The starting design was a 75-residue helical minibinder against a SpoU-type tRNA/rRNA methyltransferase domain protein from Bacteroidota. Its first two helices lay against the target.

Target sequence: MDRQLTHHEINWAEKRFPLIVACDNWRDPRNVGMAFRLADALGVAELWLGGDTPAPPNRKLSRAARQTDQWVPFRQMPDLAAALKQAREDGYTLIGLEITERSKSIYELDLRQWEKLILVVGAESEGVGPEIIPRLDCCAHLPMFGRNTSLNVATALSMALGEIARQWNV

Starting binder: NDDANIEARKRQIRMLIAYLRENGHKMSEEAIGQYAAILSILLDSLEEESDDEQNKEDVQAMRAEYRAEVRKLRQ

Predicted starting complex, target first:
């Protein structure tokens, strides 16, 4: 007997962004919940919850996710650096959301040049871990001009995803 | 709440709304929906983090603005 696919099953089978979002040692489960909401909205292929990043099941996470953690695909990656190495061998471009000496504004990068992408986002205070930085193909930053450049990680992710969506869907 | 952080988020939201207004006629229905979802999430987050009356007014105005753009594009 054939069965009707649910709404989220259809969305993931027809995903529009060959994009993975990797959270590197996030701490606040509410921020992870927001990442789930964003992934659901954009049809992100998968969330990678790296190192000690909180994962479902988690009450604070699920509340912030508005239950999207029930259907958005994710994996726990205790060794995110190893997972990223394998993904690069599988043809993913690895971009870190980080300010470095060589980073470029995400608004100045032509993201359409890459066929599939992993966006790595580090913790608010620590950024992307030192073990992970050397594995990245490049780093992109959000231009900030105020003296306080600290930005909530879920907000940073939403801004980066907004630019990716702008470039890939138009 | 960090004022510089809040203003950066408002700039992002305004940039996305402007992009939708200027380019929405060339976007697929699916892309329009994605922009609307991102705008909704950004505005919800800002509203939850701010008790400031001006920020609440700004959020309400931006929400009405993007919804009007989406409605125009779907006619």
């Amino acid at each position: 007997m054939d069965r009707q696919l649910t709404h989220h099953e259809i969305n993931w089978a027809e995903k529009r962004f060959p994009l993975i979002v990797a959270c590197d040692n996030w701490r606040d489960p509410r921020n992870v919940g927001m990442a789930f909401r964003l992934a659901d909205a954009l049809g992100v292929a998968e969330l990678w919850l790296g190192g000690d990043t909180p994962a479902p099941p988690n009450r604070k996470l699920s509340r912030a996710a508005r239950q999207t953690d029930q259907w958005v695909p994710f994996r726990q990656m205790p060794d995110l650096a190893a997972a990223l190495k394998q993904a690069r061998e599988d043809g993913y471009t690895l971009i870190g959301l980080e300010i470095t000496e060589r980073s470029k504004s995400i608004y100045e990068l032509d993201l359409r040049q890459w066929e599939k992408l992993i966006l790595v986002v580090g913790a608010e205070s620590e950024g992307v871990g030192p073990e992970i930085i050397p594995r990245l193909d490049c780093c992109a930053h959000l231009p900030m001009f105020g003296r306080n450049t600290s930005l909530n990680v879920a907000t940073a992710l939403s801004m980066a995803l907004g630019e990716i969506a702008r470039q890939w869907n138009v | 709440n960090d004022d510089a952080n809040i203003e950066a988020r408002k700039r992002q939201i305004r940039m996305l709304i402007a992009y939708l207004r200027e380019n929405g006629h060339k976007m697929s229905e699916e892309a329009i929906g994605q922009y609307a979802a991102i705008l909704s999430i950004l505005l919800d987050s800002l509203e939850e983090e701010s008790d400031d009356e001006q920020n609440k007014e700004d959020v309400q105005a931006m929400r009405a603005e993007y919804r009007a753009e989406v409605r125009k594009l779907r006619q």

Binder helix 1 ran past target Leu151, Met159 and Tyr107. Helix 2 stretched from target Asn169, over Leu38 and Leu42, to salt bridges with Arg37 and Arg66. All structures and substitution effects described here came from computational prediction, not measurement.

Round 1 made Gln34Tyr in helix 2, where the glutamine had touched target Leu42 and hydrogen-bonded to Asn169. The model indicated a much stronger interface, and this became the current lead. The binder shifted, with the tyrosine against target Phe17, Leu42 and Ala165. An aromatic ring probably filled this nonpolar patch better than an amide.

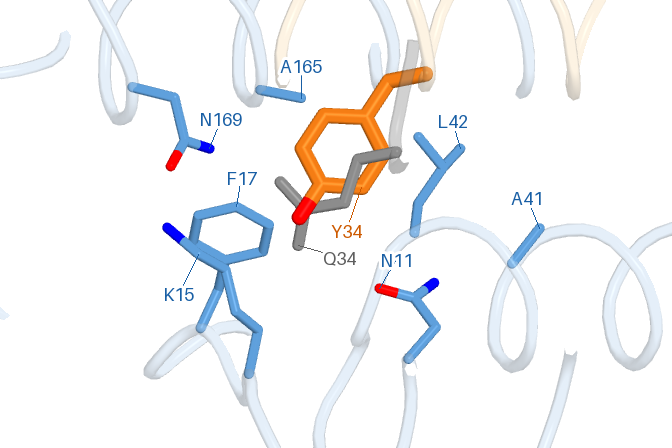
Gln34Tyr near target Phe17, Leu42 and Ala165, with the old side chain gray, the new one orange and target residues blue. Here and below, any dashes link polar atoms that lie close in one sampled model; the text counts only contacts that most of the models share.

Round 2 paired Met27Phe, in the loop between these helices, with Glu30Lys in helix 2. The methionine had rested on target Arg166, and the glutamate had formed a salt bridge with target Lys15. The pair seemed to help predicted binding greatly, and both were kept. Phe27 stayed on the arginine, while Lys30 and binder Ser28 engaged target Asn169. A ring can pair well with arginine's flat, charged end, though either substitution might have driven the gain.

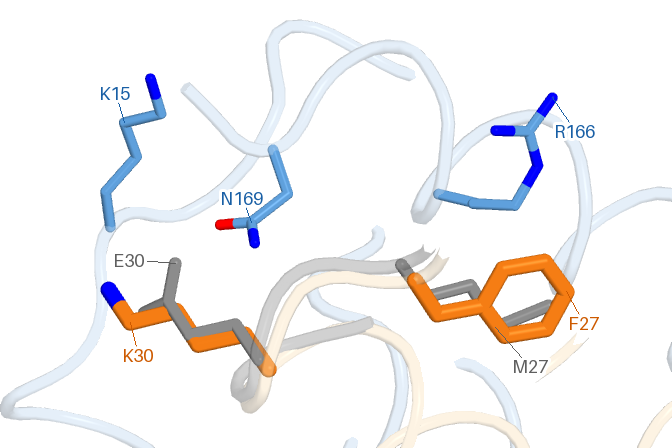
Met27Phe and Glu30Lys with target Lys15, Arg166 and Asn169.

Round 3 tried Phe27Gln alone, replacing the ring on target Arg166. It was flagged as a large predicted affinity loss, so the lead stood. Glutamine found no lasting contact, the binder moved, and its Ser28 and Lys30 left target Asn169. The ring had probably anchored the loop.

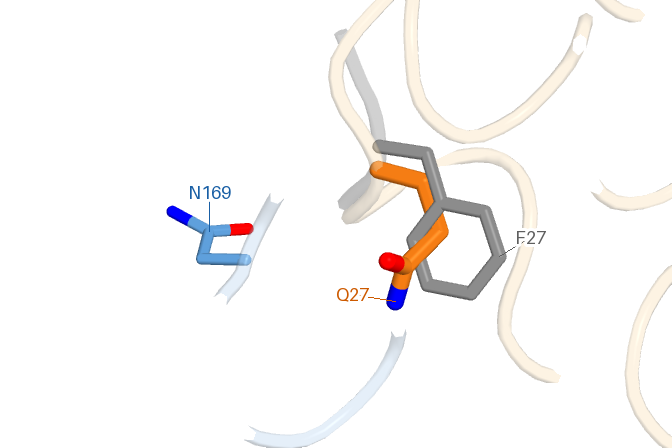
Phe27Gln near target Asn169, with the old binder overlaid on the new pose.

Round 4 combined Arg9Met in helix 1 with Glu49Gln in helix 2, where neither residue had a stable target contact in the lead. The substitutions enhanced predicted affinity and were carried forward together. Met9 lay against target Met34 and Asn152, and Gln49 hydrogen-bonded to target Arg30. Nearby, binder Asp2, Asn5 and Ala8 picked up target Arg30, Asn152 and Ser150, respectively. Methionine's flexible, nonpolar chain plausibly helped seat helix 1, although its share could not be separated.

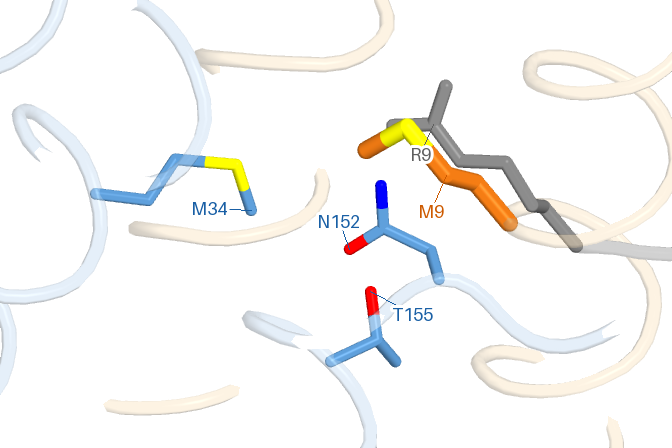
Arg9Met with target Met34, Asn152 and Thr155.

Round 5 introduced Met9Gln and Gln12Met in helix 1. Met9 had touched target Met34 and Asn152, while Gln12 had met Leu151 and Thr155 and hydrogen-bonded to the Asn152 backbone. With these changes, the binder's modelled hold loosened sharply, and they were dropped. Gln9 retained only target Asn152, and Met12 touched Leu151 and Met159 without the hydrogen bond. The new contacts of binder Asp2, Asn5 and Ala8 also vanished. The swap probably put polar and nonpolar groups where each fitted less well.

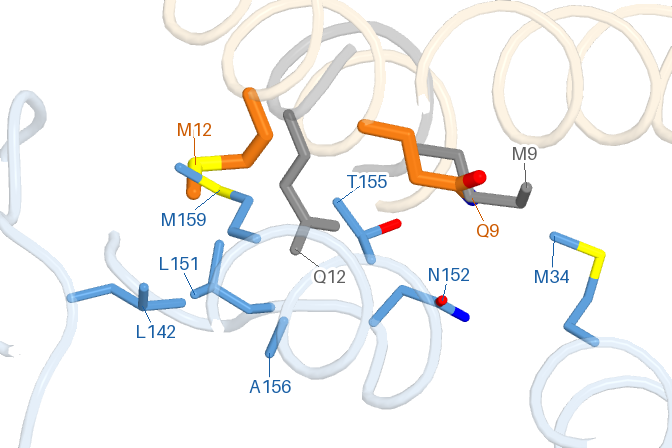
Met9Gln and Gln12Met among target Met34, Leu151, Asn152 and Met159.

Round 6 tested Glu48Asp, at a helix 2 salt bridge to target Arg66, and Lys56Arg, at a helix 3 position off the interface. The model suggested an essentially intact interface, and the lead stayed. Asp48 preserved the bridge and Arg56 stayed clear of the target, so charge seemed to matter more than length at position 48.

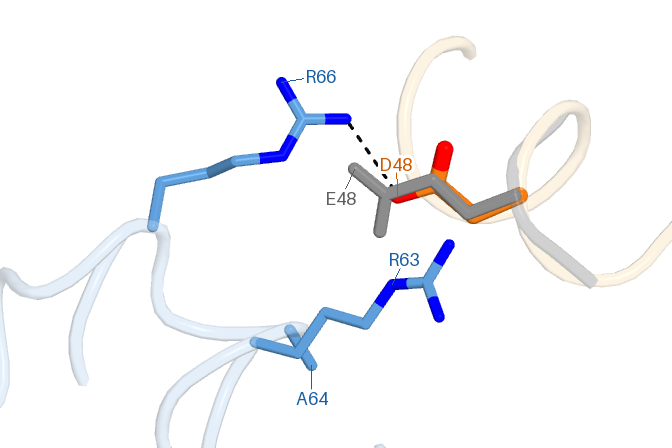
Glu48Asp beside target Arg63, Ala64 and Arg66.

Round 7 made Met9Ser and Phe27Met, replacing the side chains on target Met34 and Arg166. The pair appeared to hurt predicted binding badly and was discarded. Neither new residue held a contact, and the binder changed position. Serine was probably too short to reach. Methionine at position 27 had touched the arginine in an earlier design, so its detachment may have followed from the shift.

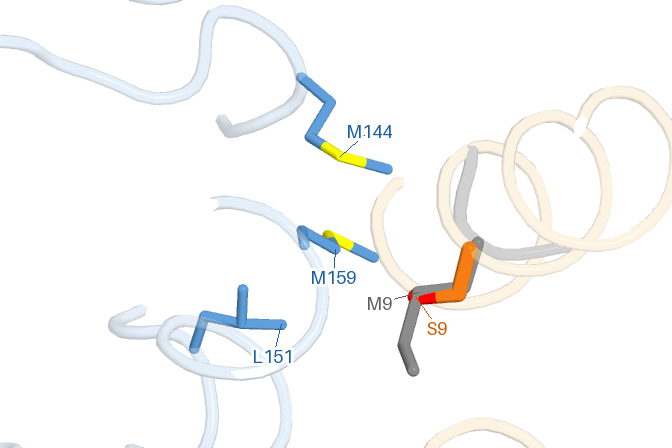
Met9Ser near target Met144, Leu151 and Met159, with the old binder overlaid on the new pose.

Round 8 brought Tyr34His and Gln49Tyr. Tyr34 had covered target Phe17, Leu42 and Ala165 and hydrogen-bonded to Asn169, while Gln49 had bonded to target Arg30. Predicted affinity registered little change, leaving the lead in place. His34 gave up Phe17 and Asn169 but kept the target's Leu42 and Ala165 and bonded to its Val170 backbone. Tyr49 leaned on Arg30 without a hydrogen bond. Both sites seemed to accept alternatives, unless opposing effects cancelled.

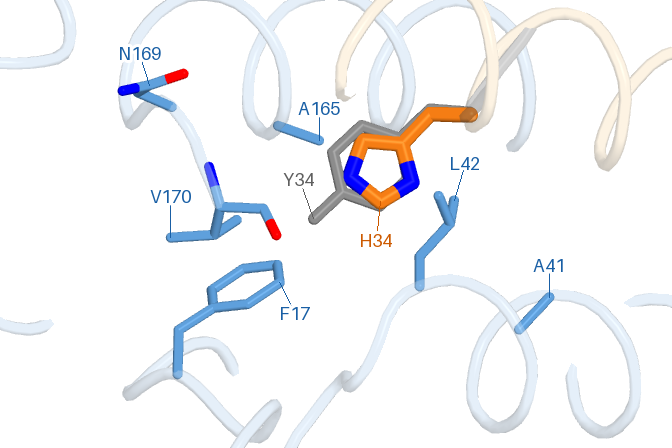
Tyr34His with target Phe17, Leu42, Ala165, Asn169 and Val170.

Round 9 applied Asp2Ser and Ala4Glu at the start of helix 1. Asp2 had formed a salt bridge with target Arg30, and Ala4 had grazed Ser150. The substitutions were about neutral for computed affinity and were not adopted. Ser2 lost the bridge, and Glu4 still only brushed the target. A charge pair at a helix tip, where fraying is common, may have been worth little.

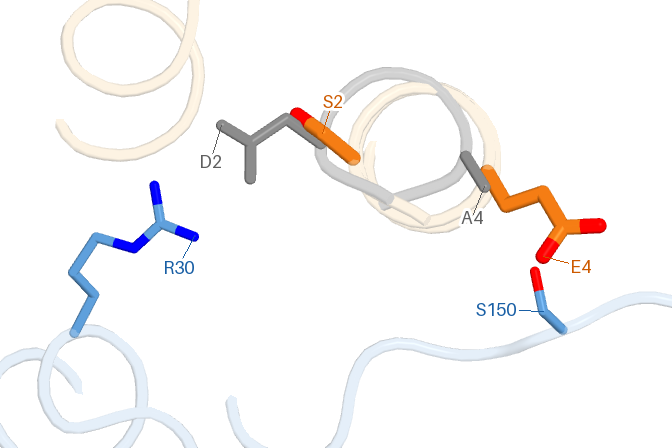
Asp2Ser and Ala4Glu with target Arg30 and Ser150.

Round 10 joined Ala8Val to Tyr35Ser. Ala8 had sat on target Ser150 and Leu151, while Tyr35 in helix 2 had lain over target Gly162 and hydrogen-bonded to the Glu163 backbone. The predicted grip loosened, and the lead was retained. Val8 kept the same partners, but Ser35 had no consistent contact. Glycine leaves room on a helix for a broad ring, so losing the tyrosine was the likelier cause, though crowding by valine remained possible.

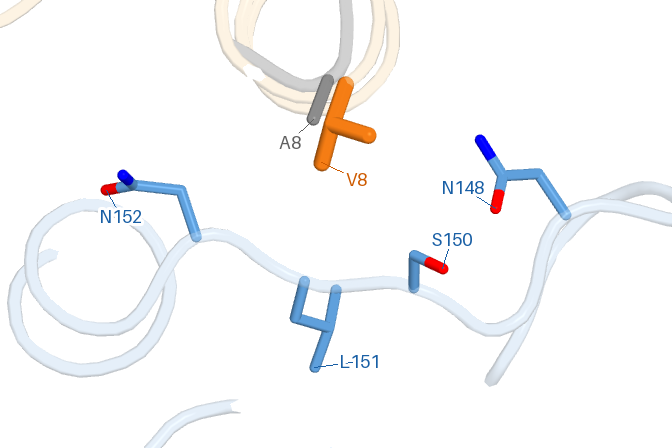
Ala8Val beside target Ser150, Leu151 and Asn152.

Round 11 tried Tyr19Met in helix 1 with Phe27His, replacing residues on target Tyr107 and Arg166, respectively. The model pointed to a weaker interface, and neither was kept. Met19 touched target Tyr107 and Met144, and His27 stayed on Arg166, but binder Tyr35 lost its backbone hydrogen bond and Gln49 its packing on target Arg30. The direct contacts did not explain the decline, though large aromatic rings may have fitted better.

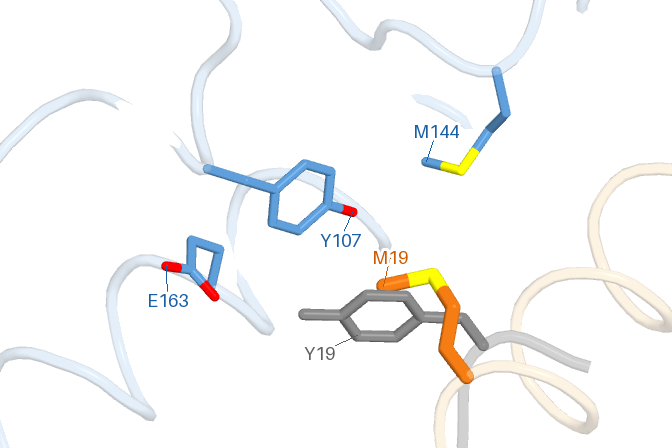
Tyr19Met with target Tyr107, Met144 and Glu163.

Round 12 made Ser28Tyr in the loop and Ala31Trp in helix 2. The serine had hydrogen-bonded to the target's Val170 backbone, and the alanine had sat against Arg166. The pair looked very damaging to predicted binding and was set aside. The model could not place the binder reliably, so new contacts could not be read. One or both bulky rings may have lacked room.

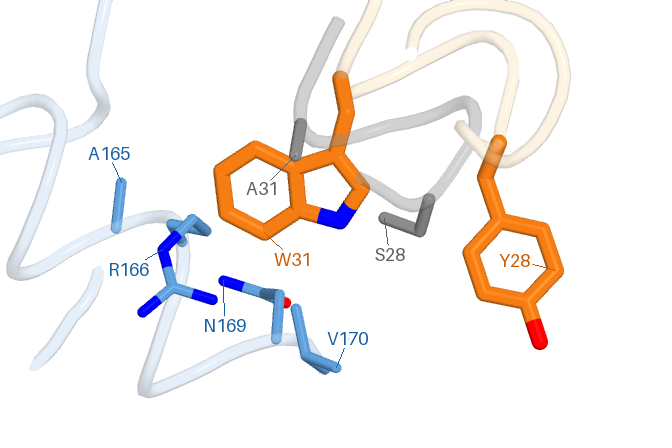
Ser28Tyr and Ala31Trp near target Arg166, Asn169 and Val170.

Round 13 combined Tyr19His, at the contact with target Tyr107, and Leu42Ala, where the binder's helix 2 leucine had rested on target Thr155 and Ser158. A large affinity loss was predicted, and the lead held. His19 disengaged, Ala42 only skimmed Ser158, and the binder shifted. Removing nonpolar surface from both helices probably unseated it, with neither substitution singled out.

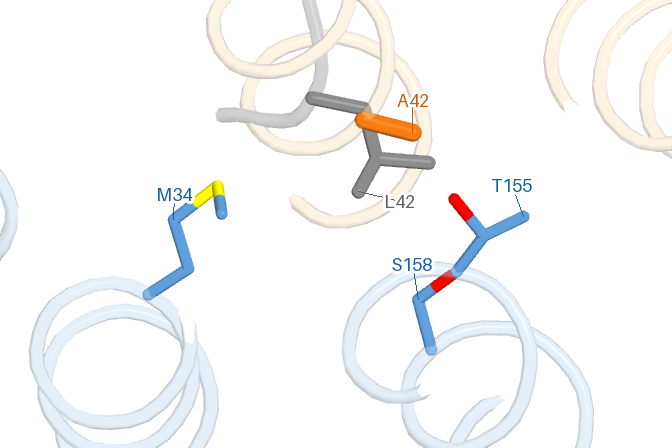
Leu42Ala with target Met34, Thr155 and Ser158.

Round 14 tested Ser45Trp alone, at a helix 2 serine touching target Met34. The substitution reduced predicted affinity and was rejected. Tryptophan reached target Met34, Asn152 and Ala154, but binder Asp2, Asn5 and Ala8 lost contacts. The large ring apparently gained its place at the expense of helix 1.

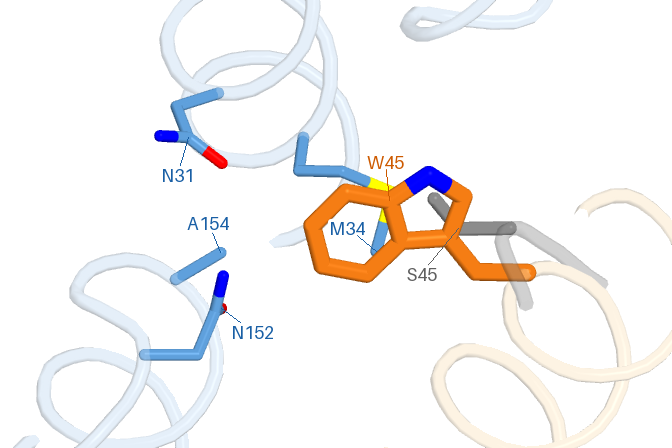
Ser45Trp with target Met34, Asn152 and Ala154.

Round 15 made Tyr19Phe, removing the hydroxyl from the ring on target Tyr107. The modelled hold was essentially unchanged, as was the lead. Phe19 touched target Tyr107 and Met144, suggesting that the hydroxyl was dispensable.

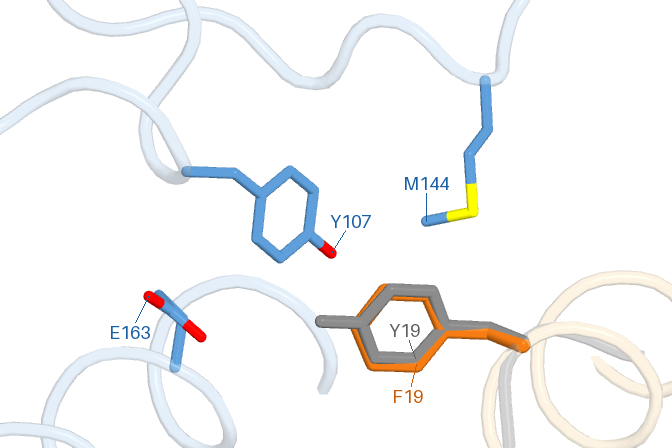
Tyr19Phe with target Tyr107, Met144 and Glu163.

The best design overall was the round 4 lead, carrying Arg9Met, Met27Phe, Glu30Lys, Gln34Tyr and Glu49Gln. Its interface was confidently modelled and predicted to be far better than the starting one.

Final binder: NDDANIEAMKRQIRMLIAYLRENGHKFSEKAIGYYAAILSILLDSLEEQSDDEQNKEDVQAMRAEYRAEVRKLRQ

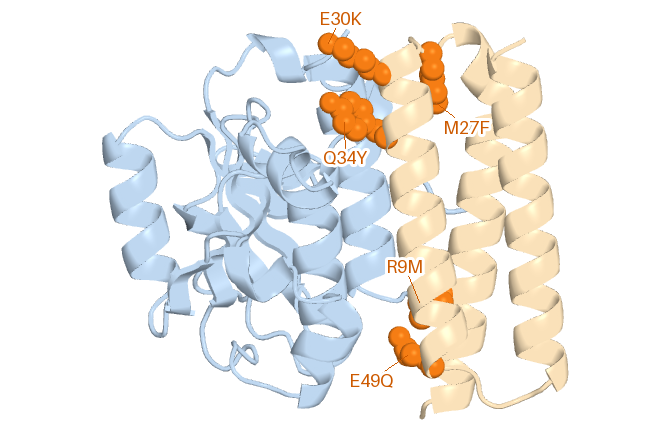
The final complex, with the target pale blue, the binder pale orange and side chains changed from the start as orange spheres.

For this target, the predictions favored rings at binder position 34, on the target's Phe17, Leu42 and Ala165 patch, and at position 27, preferably phenylalanine, against Arg166. Tyrosine or phenylalanine served at position 19, beside target Tyr107. Evidence from paired substitutions also supported binder Met9 on target Met34, Gln12 bonding to the Asn152 backbone, Tyr35 over Gly162, and Leu42 on Thr155 and Ser158. Either acid suited position 48 opposite target Arg66, while Asp44, bridging target Arg37 and Arg66, went untested. The predictions argued against glutamine at position 27 and tryptophan at 45, and less directly against polar residues at 9, small ones at 35 and 42, and bulky rings at 28 and 31 together.